Engineer: The target is desulfoferrodoxin from the Terrabacteria group: MKELKFKKCMICGTVVEVLEGNGKLICCGQEMTELVPNSVDASFEKHVPTYEVEGNNIRAKVNHVMESDHYIEWIIVQTEKQVYKVNLKPGDVPELVAPYEKGSIIYAYCNKHGVWKKEVE

The starting binder is a nanobody: QVQLVETGGGLVQPGGSLRLSCTASGFSFSFKNMNWVRQAPGKGLEWLSSIGSDDDETLYADSVKGRFTISRDNAKNTLYLQMNSLQPDDTAVYFCAKLPNDRNDKNPVYWGQGTQVTVSS

A model of the two together, with the target as the first chain:
Amino acid sequence: MKELKFKKCMICGTVVEVLEGNGKLICCGQEMTELVPNSVDASFEKHVPTYEVEGNNIRAKVNHVMESDHYIEWIIVQTEKQVYKVNLKPGDVPELVAPYEKGSIIYAYCNKHGVWKKEVE
Amino acid sequence: QVQLVETGGGLVQPGGSLRLSCTASGFSFSFKNMNWVRQAPGKGLEWLSSIGSDDDETLYADSVKGRFTISRDNAKNTLYLQMNSLQPDDTAVYFCAKLPNDRNDKNPVYWGQGTQVTVSS
Repeated sequence: MKELKFKKCMICGTVVEVLEGNGKLICCGQEMTELVPNSVDASFEKHVPTYEVEGNNIRAKVNHVMESDHYIEWIIVQTEKQVYKVNLKPGDVPELVAPYEKGSIIYAYCNKHGVWKKEVE
Repeated sequence: QVQLVETGGGLVQPGGSLRLSCTASGFSFSFKNMNWVRQAPGKGLEWLSSIGSDDDETLYADSVKGRFTISRDNAKNTLYLQMNSLQPDDTAVYFCAKLPNDRNDKNPVYWGQGTQVTVSS
């Protein structure tokens, strides 16, 4: 299963997922910055997603503040054939329920600290 | 009346150093992520670095990693950029800016007027 790839324009804040290809993406006159999961020097406990298995599902969670200027903007669960996504606003509970599949990858995006991931065992 | 005023630019020889300052007024500087962006003659904008509002979490463009250091003093409402090992390609107008943090960010974008840095023999 190929991991999802994300890029951000650091000028305008545009975030994209690259569905296919390795081309150079330009926004605001410069190459977009790849958001490499788990690469930012910030608290892993507050950013790396966790999960609990609940029957045939997982409940993915992020132990993070949800404040107007610092929050988790979205959570994704990627299975072999499907992607589940929740978009979040300040004040939302940062959780996503998706089907349980071993080898799934959970991603979370913090507006200050980038993308973080956890593999489902 | 929001103001961002950059100072510290000037003419410097290759290999030299400069420290830029940006004094902020008219908004809650201490609660905003802040950025340095430059524009070389005839070129587009180039994002250089960001610093978080509540800690020393910093991001750098690859072009300046190891040479430039962003910092802030919230008590003085001032953003800094220490620039070392300057080369002619660093010649540009340097702006301090409050840029969009995410798609839910209700705060306006603010730009300073810029300060000229010229690296020449």

How does it sit, numbering each chain sequentially rather than by an antibody scheme?

Analyst: The structures and binding effects are all computed, not measured, and may be mistaken. The binder's framework residues V37, L45 and W47 gather around target I11, along with L99 of CDR3. W47 also meets target M10 and Q30, and binder P100 rests on target C12. Further along CDR3, N101 through N104 form a polar network with target D69, Y71, E73, N87 and N111. N33 in CDR1 lies against target K112, and E57 in CDR2 against target H113.

Engineer: With that as the baseline, how does the binder fare with D to G at position 102?

Analyst: It is predicted to bind far more tightly, and becomes the baseline. The aspartate hydrogen-bonds to target Y71 and N111 but sits near the negative charge of E73. Glycine only grazes them, while binder N101 gains a hydrogen bond to N111 and the R103 backbone bonds to Y71 and E73. Removing the repulsion and the bulk probably lets the loop settle closer.

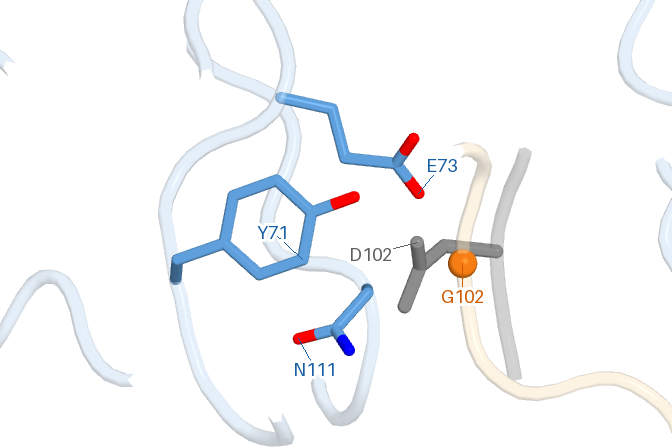
D to G at position 102, with the old side chain gray, the new residue orange, and target Y71, E73 and N111 blue. Throughout, dashed lines are the polar contacts of just the one model drawn; a bond that most other predictions lack is treated as absent in the text.

Engineer: Does a mutant with E to Q at 57, L to F at 59 and P to D at 100 bind more or less avidly?

Analyst: Far less avidly, by prediction. In the baseline, E57 forms a salt bridge with target K112, nearby L59 skims the surface, and P100 packs against target C12. The mutant has no reliable modelled placement, so its contacts cannot be read or any one mutation blamed.

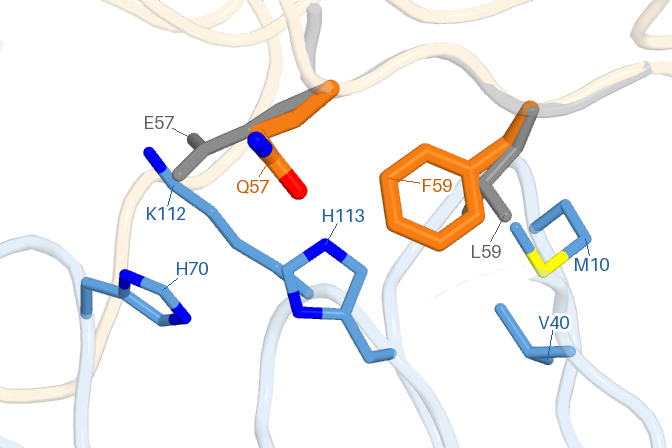
E to Q at 57 and L to F at 59, overlaid on the baseline pose near target M10, V40, H70, K112 and H113.

Engineer: Is N to D at position 33 worth making?

Analyst: Not for binding; little change is expected, and the baseline stays. A hydrogen bond to target K112 becomes a salt bridge. The attraction may only repay the cost of drawing a charge away from water.

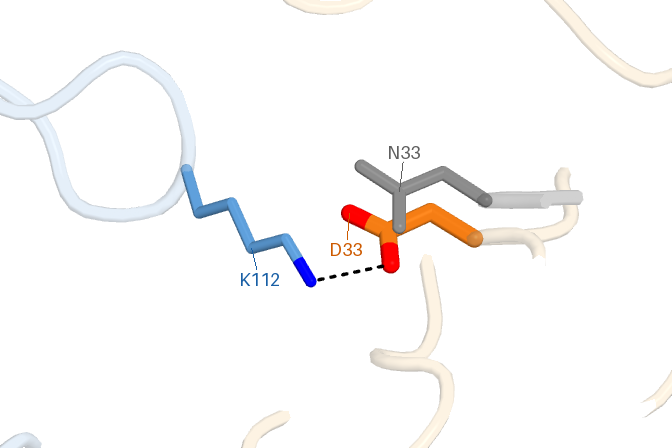
N to D at position 33, beside target K112.

Engineer: Would N to T at 33 with L to I at 99 give a stronger or weaker binder?

Analyst: Much weaker, as modelled. T33 bonds to target D69 instead of K112, and I99 reaches target C12 as well as I11. Despite new hydrogen bonds elsewhere, binder P100 leaves C12, and the R103 and N104 backbones release target Y71. Isoleucine branches close to the backbone and may displace CDR3, but neither mutation is isolated.

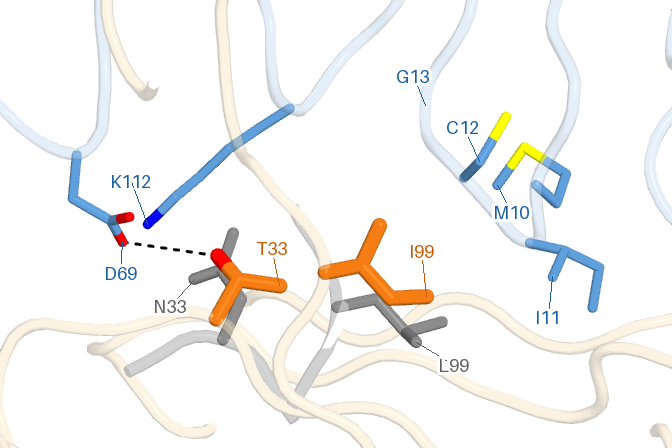
L to I at 99 and N to T at 33, with target M10, I11, C12, G13, D69 and K112.

Engineer: Describe how the mutant with S to R at 53, E to D at 57 and R to T at 103 binds.

Analyst: It is predicted to bind more tightly, and all three mutations carry forward. In CDR2, where serine makes little contact, R53 forms salt bridges with target E67 and D69, though it lies near positive K112. D57 keeps the bridge to K112 and hydrogen-bonds to target H113. T103 retains the backbone bonds to target Y71 and E73 but loses N87. The new charge pairs may help, though the credit cannot be divided.

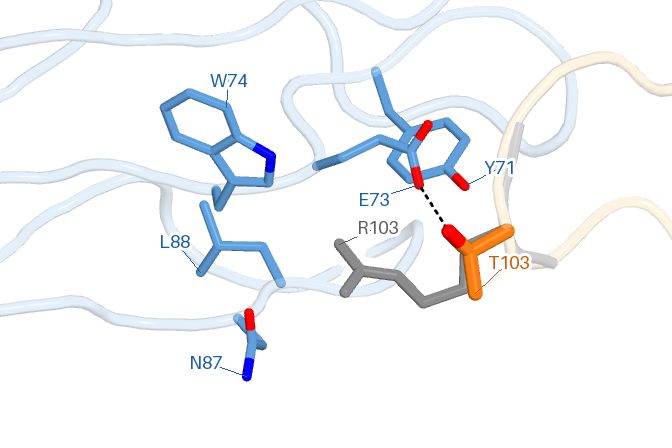
R to T at position 103, with target Y71, E73, W74, N87 and L88.

Engineer: Is binding more or less avid with G to Y at position 52?

Analyst: About equally avid in the prediction, so glycine stays. Tyrosine extends from CDR2 to lie against target K112 and bond to its backbone, where glycine hardly reaches. Binder N101 loses its backbone bond to target N111, which may cancel the gain.

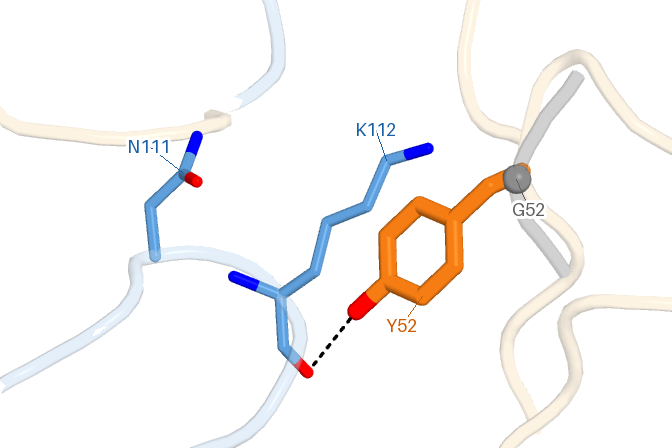
G to Y at position 52, with target N111 and K112.

Engineer: What about G to F at position 52? Worth it?

Analyst: No real change in binding is expected, so it is not kept. The ring also leans on target K112, while binder D57 trades its salt bridge with K112 for packing against target H113. That looks like another even exchange.

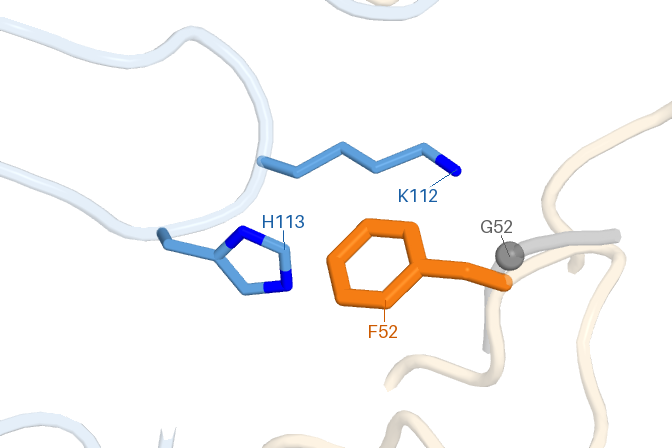
G to F at position 52, with target K112 and H113.

Engineer: With N to K at position 101, would you call the binder stronger or weaker?

Analyst: Far weaker, by prediction. Asparagine bonds to target N111 and the backbone of D69. Lysine keeps the D69 bond and adds one to target K8, but loses those to N111 and brings positive charge near target K112. Binder T103 and N104 also lose their backbone bonds to target Y71. A long, charged side chain seems to unsettle the loop.

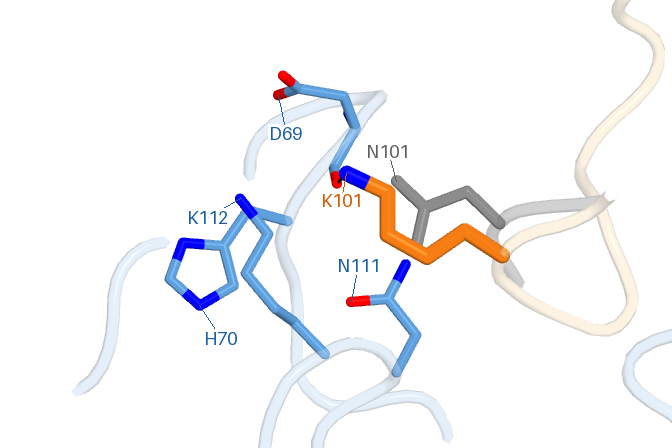
N to K at position 101, with target D69, H70, N111 and K112.

Engineer: How does D to L at position 57 compare with the baseline?

Analyst: It is predicted to bind more weakly. Leucine touches target K112 and H113 but cannot supply the aspartate's salt bridge or hydrogen bond. Binder N33 picks up a bond to K112, apparently too little compensation at this polar patch.

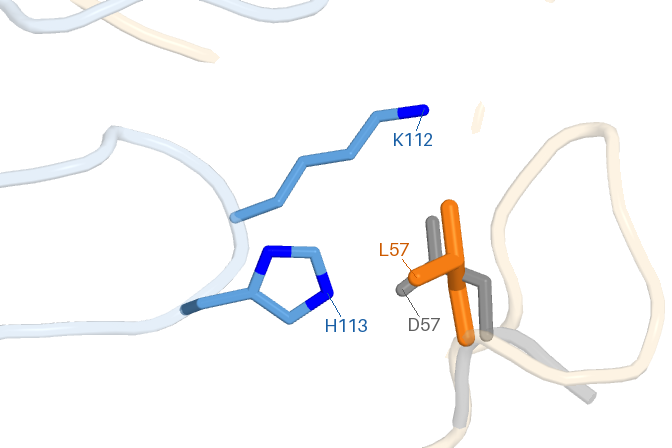
D to L at position 57, with target K112 and H113.

Engineer: Does G to T at position 52 make binding more or less avid?

Analyst: Less avid, as computed. Threonine adds packing against target K112, but binder D57 loses its bridge to K112 and binder N101 its backbone bond to target N111. Each aromatic mutant gives up just one of these, so losing both may tip the balance.

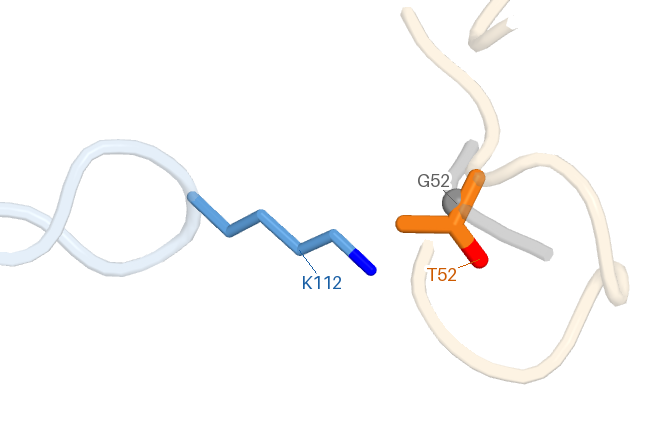
G to T at position 52, beside target K112.

Engineer: Is it worth combining N to D at 33, G to D at 52 and N to P at 104?

Analyst: Probably not; binding is predicted to fall. D33 gains a bridge to target K112 as binder D57 loses its own, and D52 makes scant contact. N104 bonds to target Y71 and lies against K89 and P90, whereas proline holds no lasting contact. The binder's T103 backbone also releases target Y71 and E73. Proline, lacking a backbone NH, is a plausible cause, though not an isolated one.

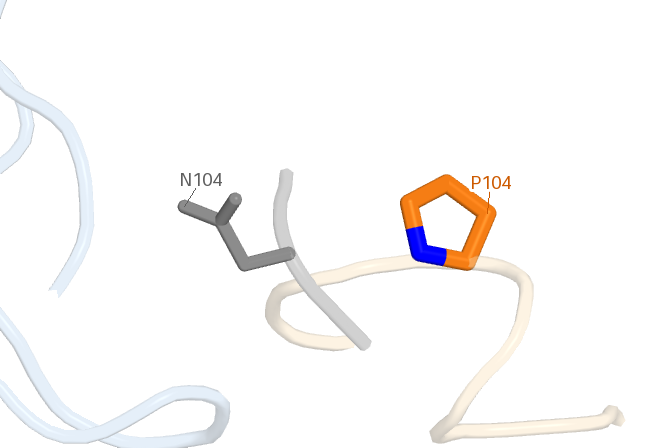
N to P at position 104, with the earlier binder overlaid on the new pose and no target residue near enough to draw.

Engineer: Stronger or weaker with G to N at position 102?

Analyst: Weaker, in the prediction. Asparagine only brushes target Y71 and E73, while binder T103 and N104 lose their backbone bonds to Y71. Since asparagine is neutral, glycine's advantage over aspartate probably involves size or backbone freedom, beyond any effect of charge.

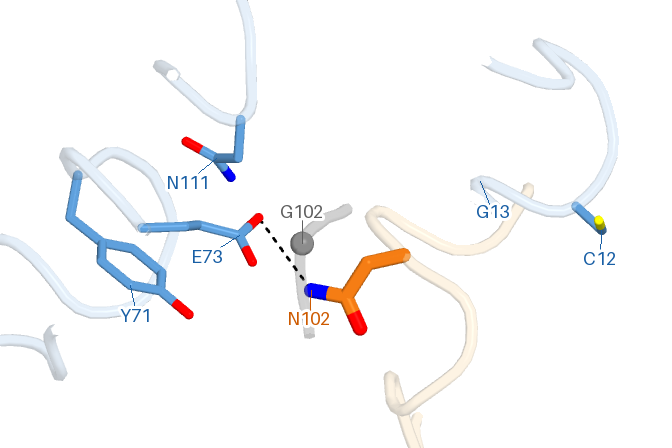
G to N at position 102, with target C12, G13, Y71, E73 and N111.

Engineer: Describe the binding with R to K at position 53.

Analyst: It is expected to bind much as the baseline does, so arginine stays. Lysine preserves the salt bridges to target E67 and D69, suggesting that either positive side chain serves. It avoids arginine's closeness to target K112, while binder N104 loses its packing against target Y71.

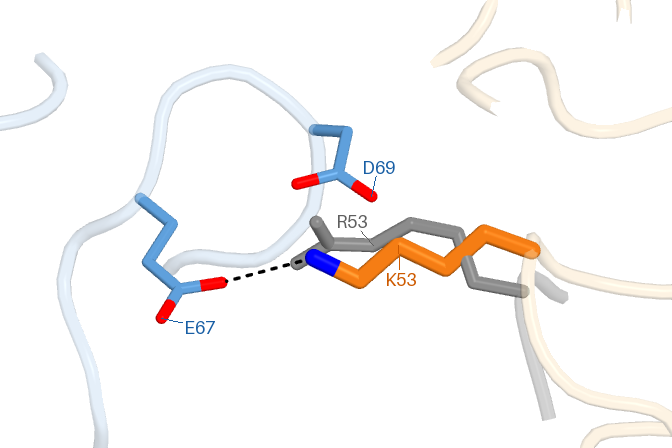
R to K at position 53, with target E67 and D69.

Engineer: Does N to D at 33 with T to R at 103 bind more or less avidly?

Analyst: More avidly, by prediction, and this becomes the baseline. D33 forms a salt bridge with target K112. The restored R103 keeps the backbone bonds to target Y71 and E73, pairs with E73's charge, and reaches N87 and the L88 backbone. Binder N104 gains a bond to target S68. Because D33 alone changes little on an earlier baseline, arginine is the likelier contributor, though the two may cooperate.

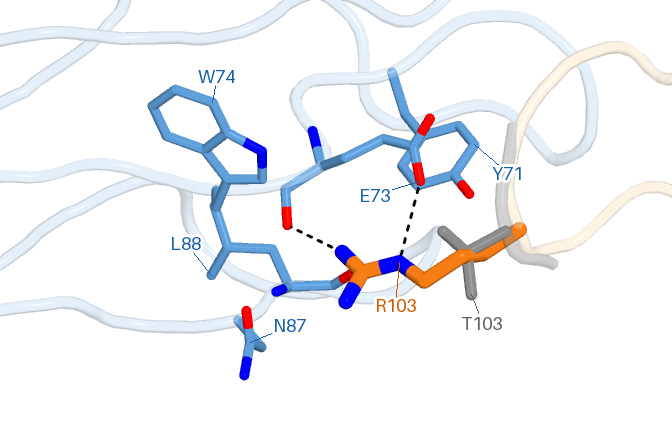
T to R at position 103, with target Y71, E73, W74, N87 and L88.

Engineer: Would L to I at 99 with P to N at 100 be worthwhile?

Analyst: Probably not; a large drop in binding is predicted. Isoleucine still meets target I11, but asparagine gives up proline's hold on target C12. Binder N101 loses a bond to target N111, and R103 a backbone bond to target E73. Proline may both cover C12 and brace the loop, but isoleucine could share the blame.

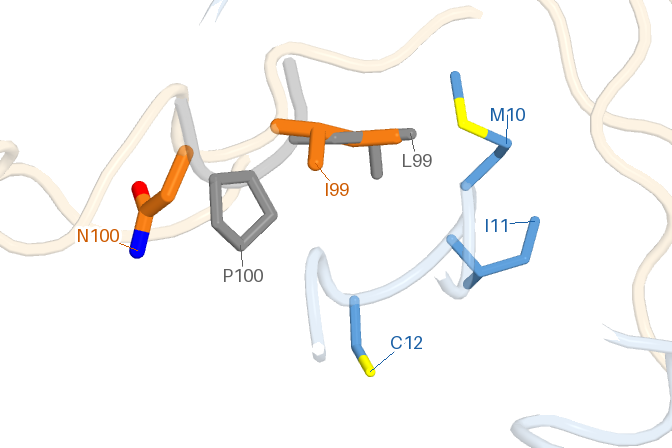
L to I at 99 and P to N at 100, with target M10, I11 and C12.

Engineer: With L to H at 59, L to V at 99 and P to Q at 100, is the binder stronger or weaker?

Analyst: Far weaker, as predicted. In the baseline, L59 lightly touches target V40 and K112, while L99 and P100 cover target I11 and C12. No dependable bound arrangement emerges for the mutant, so contacts cannot explain the drop, though it echoes the other mutants altered at 99 or 100.

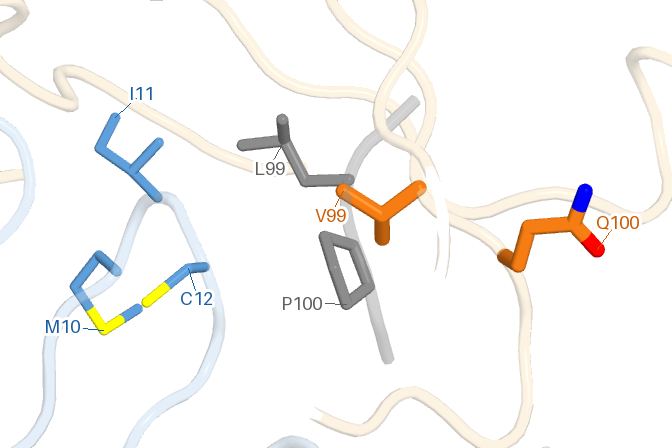
L to V at 99 and P to Q at 100, overlaid on the baseline pose near target M10, I11 and C12.

Engineer: Which design ranks best overall?

Analyst: The one with N to D at 33, S to R at 53, E to D at 57 and D to G at 102, and its original R103. It has a confidently modelled interface and is predicted to bind far more tightly than the start.

Its sequence is: QVQLVETGGGLVQPGGSLRLSCTASGFSFSFKDMNWVRQAPGKGLEWLSSIGRDDDDTLYADSVKGRFTISRDNAKNTLYLQMNSLQPDDTAVYFCAKLPNGRNDKNPVYWGQGTQVTVSS

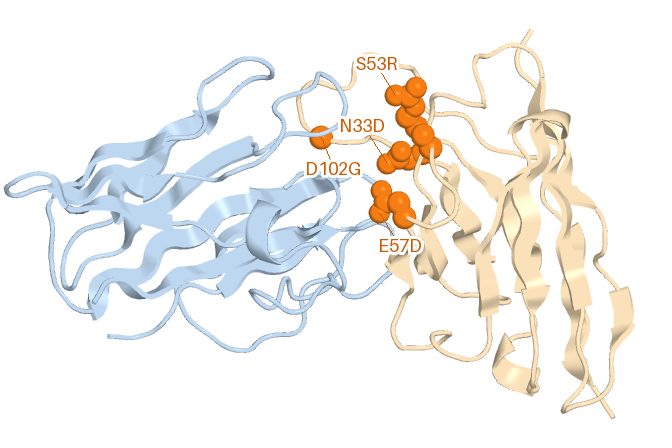
The whole final complex, with the target pale blue, the binder pale orange, and side chains that differ from the start as orange spheres.

Engineer: What does this target want from a binder?

Analyst: The predictions favor a nonpolar cradle for target I11, built from binder V37, L45, W47, L99 and W111, with P100 against target C12. In CDR3 they favor asparagine at 101 for target D69 and N111, glycine at 102, arginine at 103 for target E73, and asparagine at 104 for target Y71.

Near target K112 and H113, they favor aspartate over leucine at binder 57 and accept aspartate at 33. Arginine and lysine serve alike at 53, although that position's salt bridges are not among the final model's main contacts. Position 52 tolerates aromatic rings without gain, but threonine there lowers predicted binding.

They disfavor lysine at 101, aspartate or asparagine at 102, and combinations that replace L99 or P100 or put proline at 104. Above all, they favor keeping the CDR3 backbone bonded to target Y71 and E73.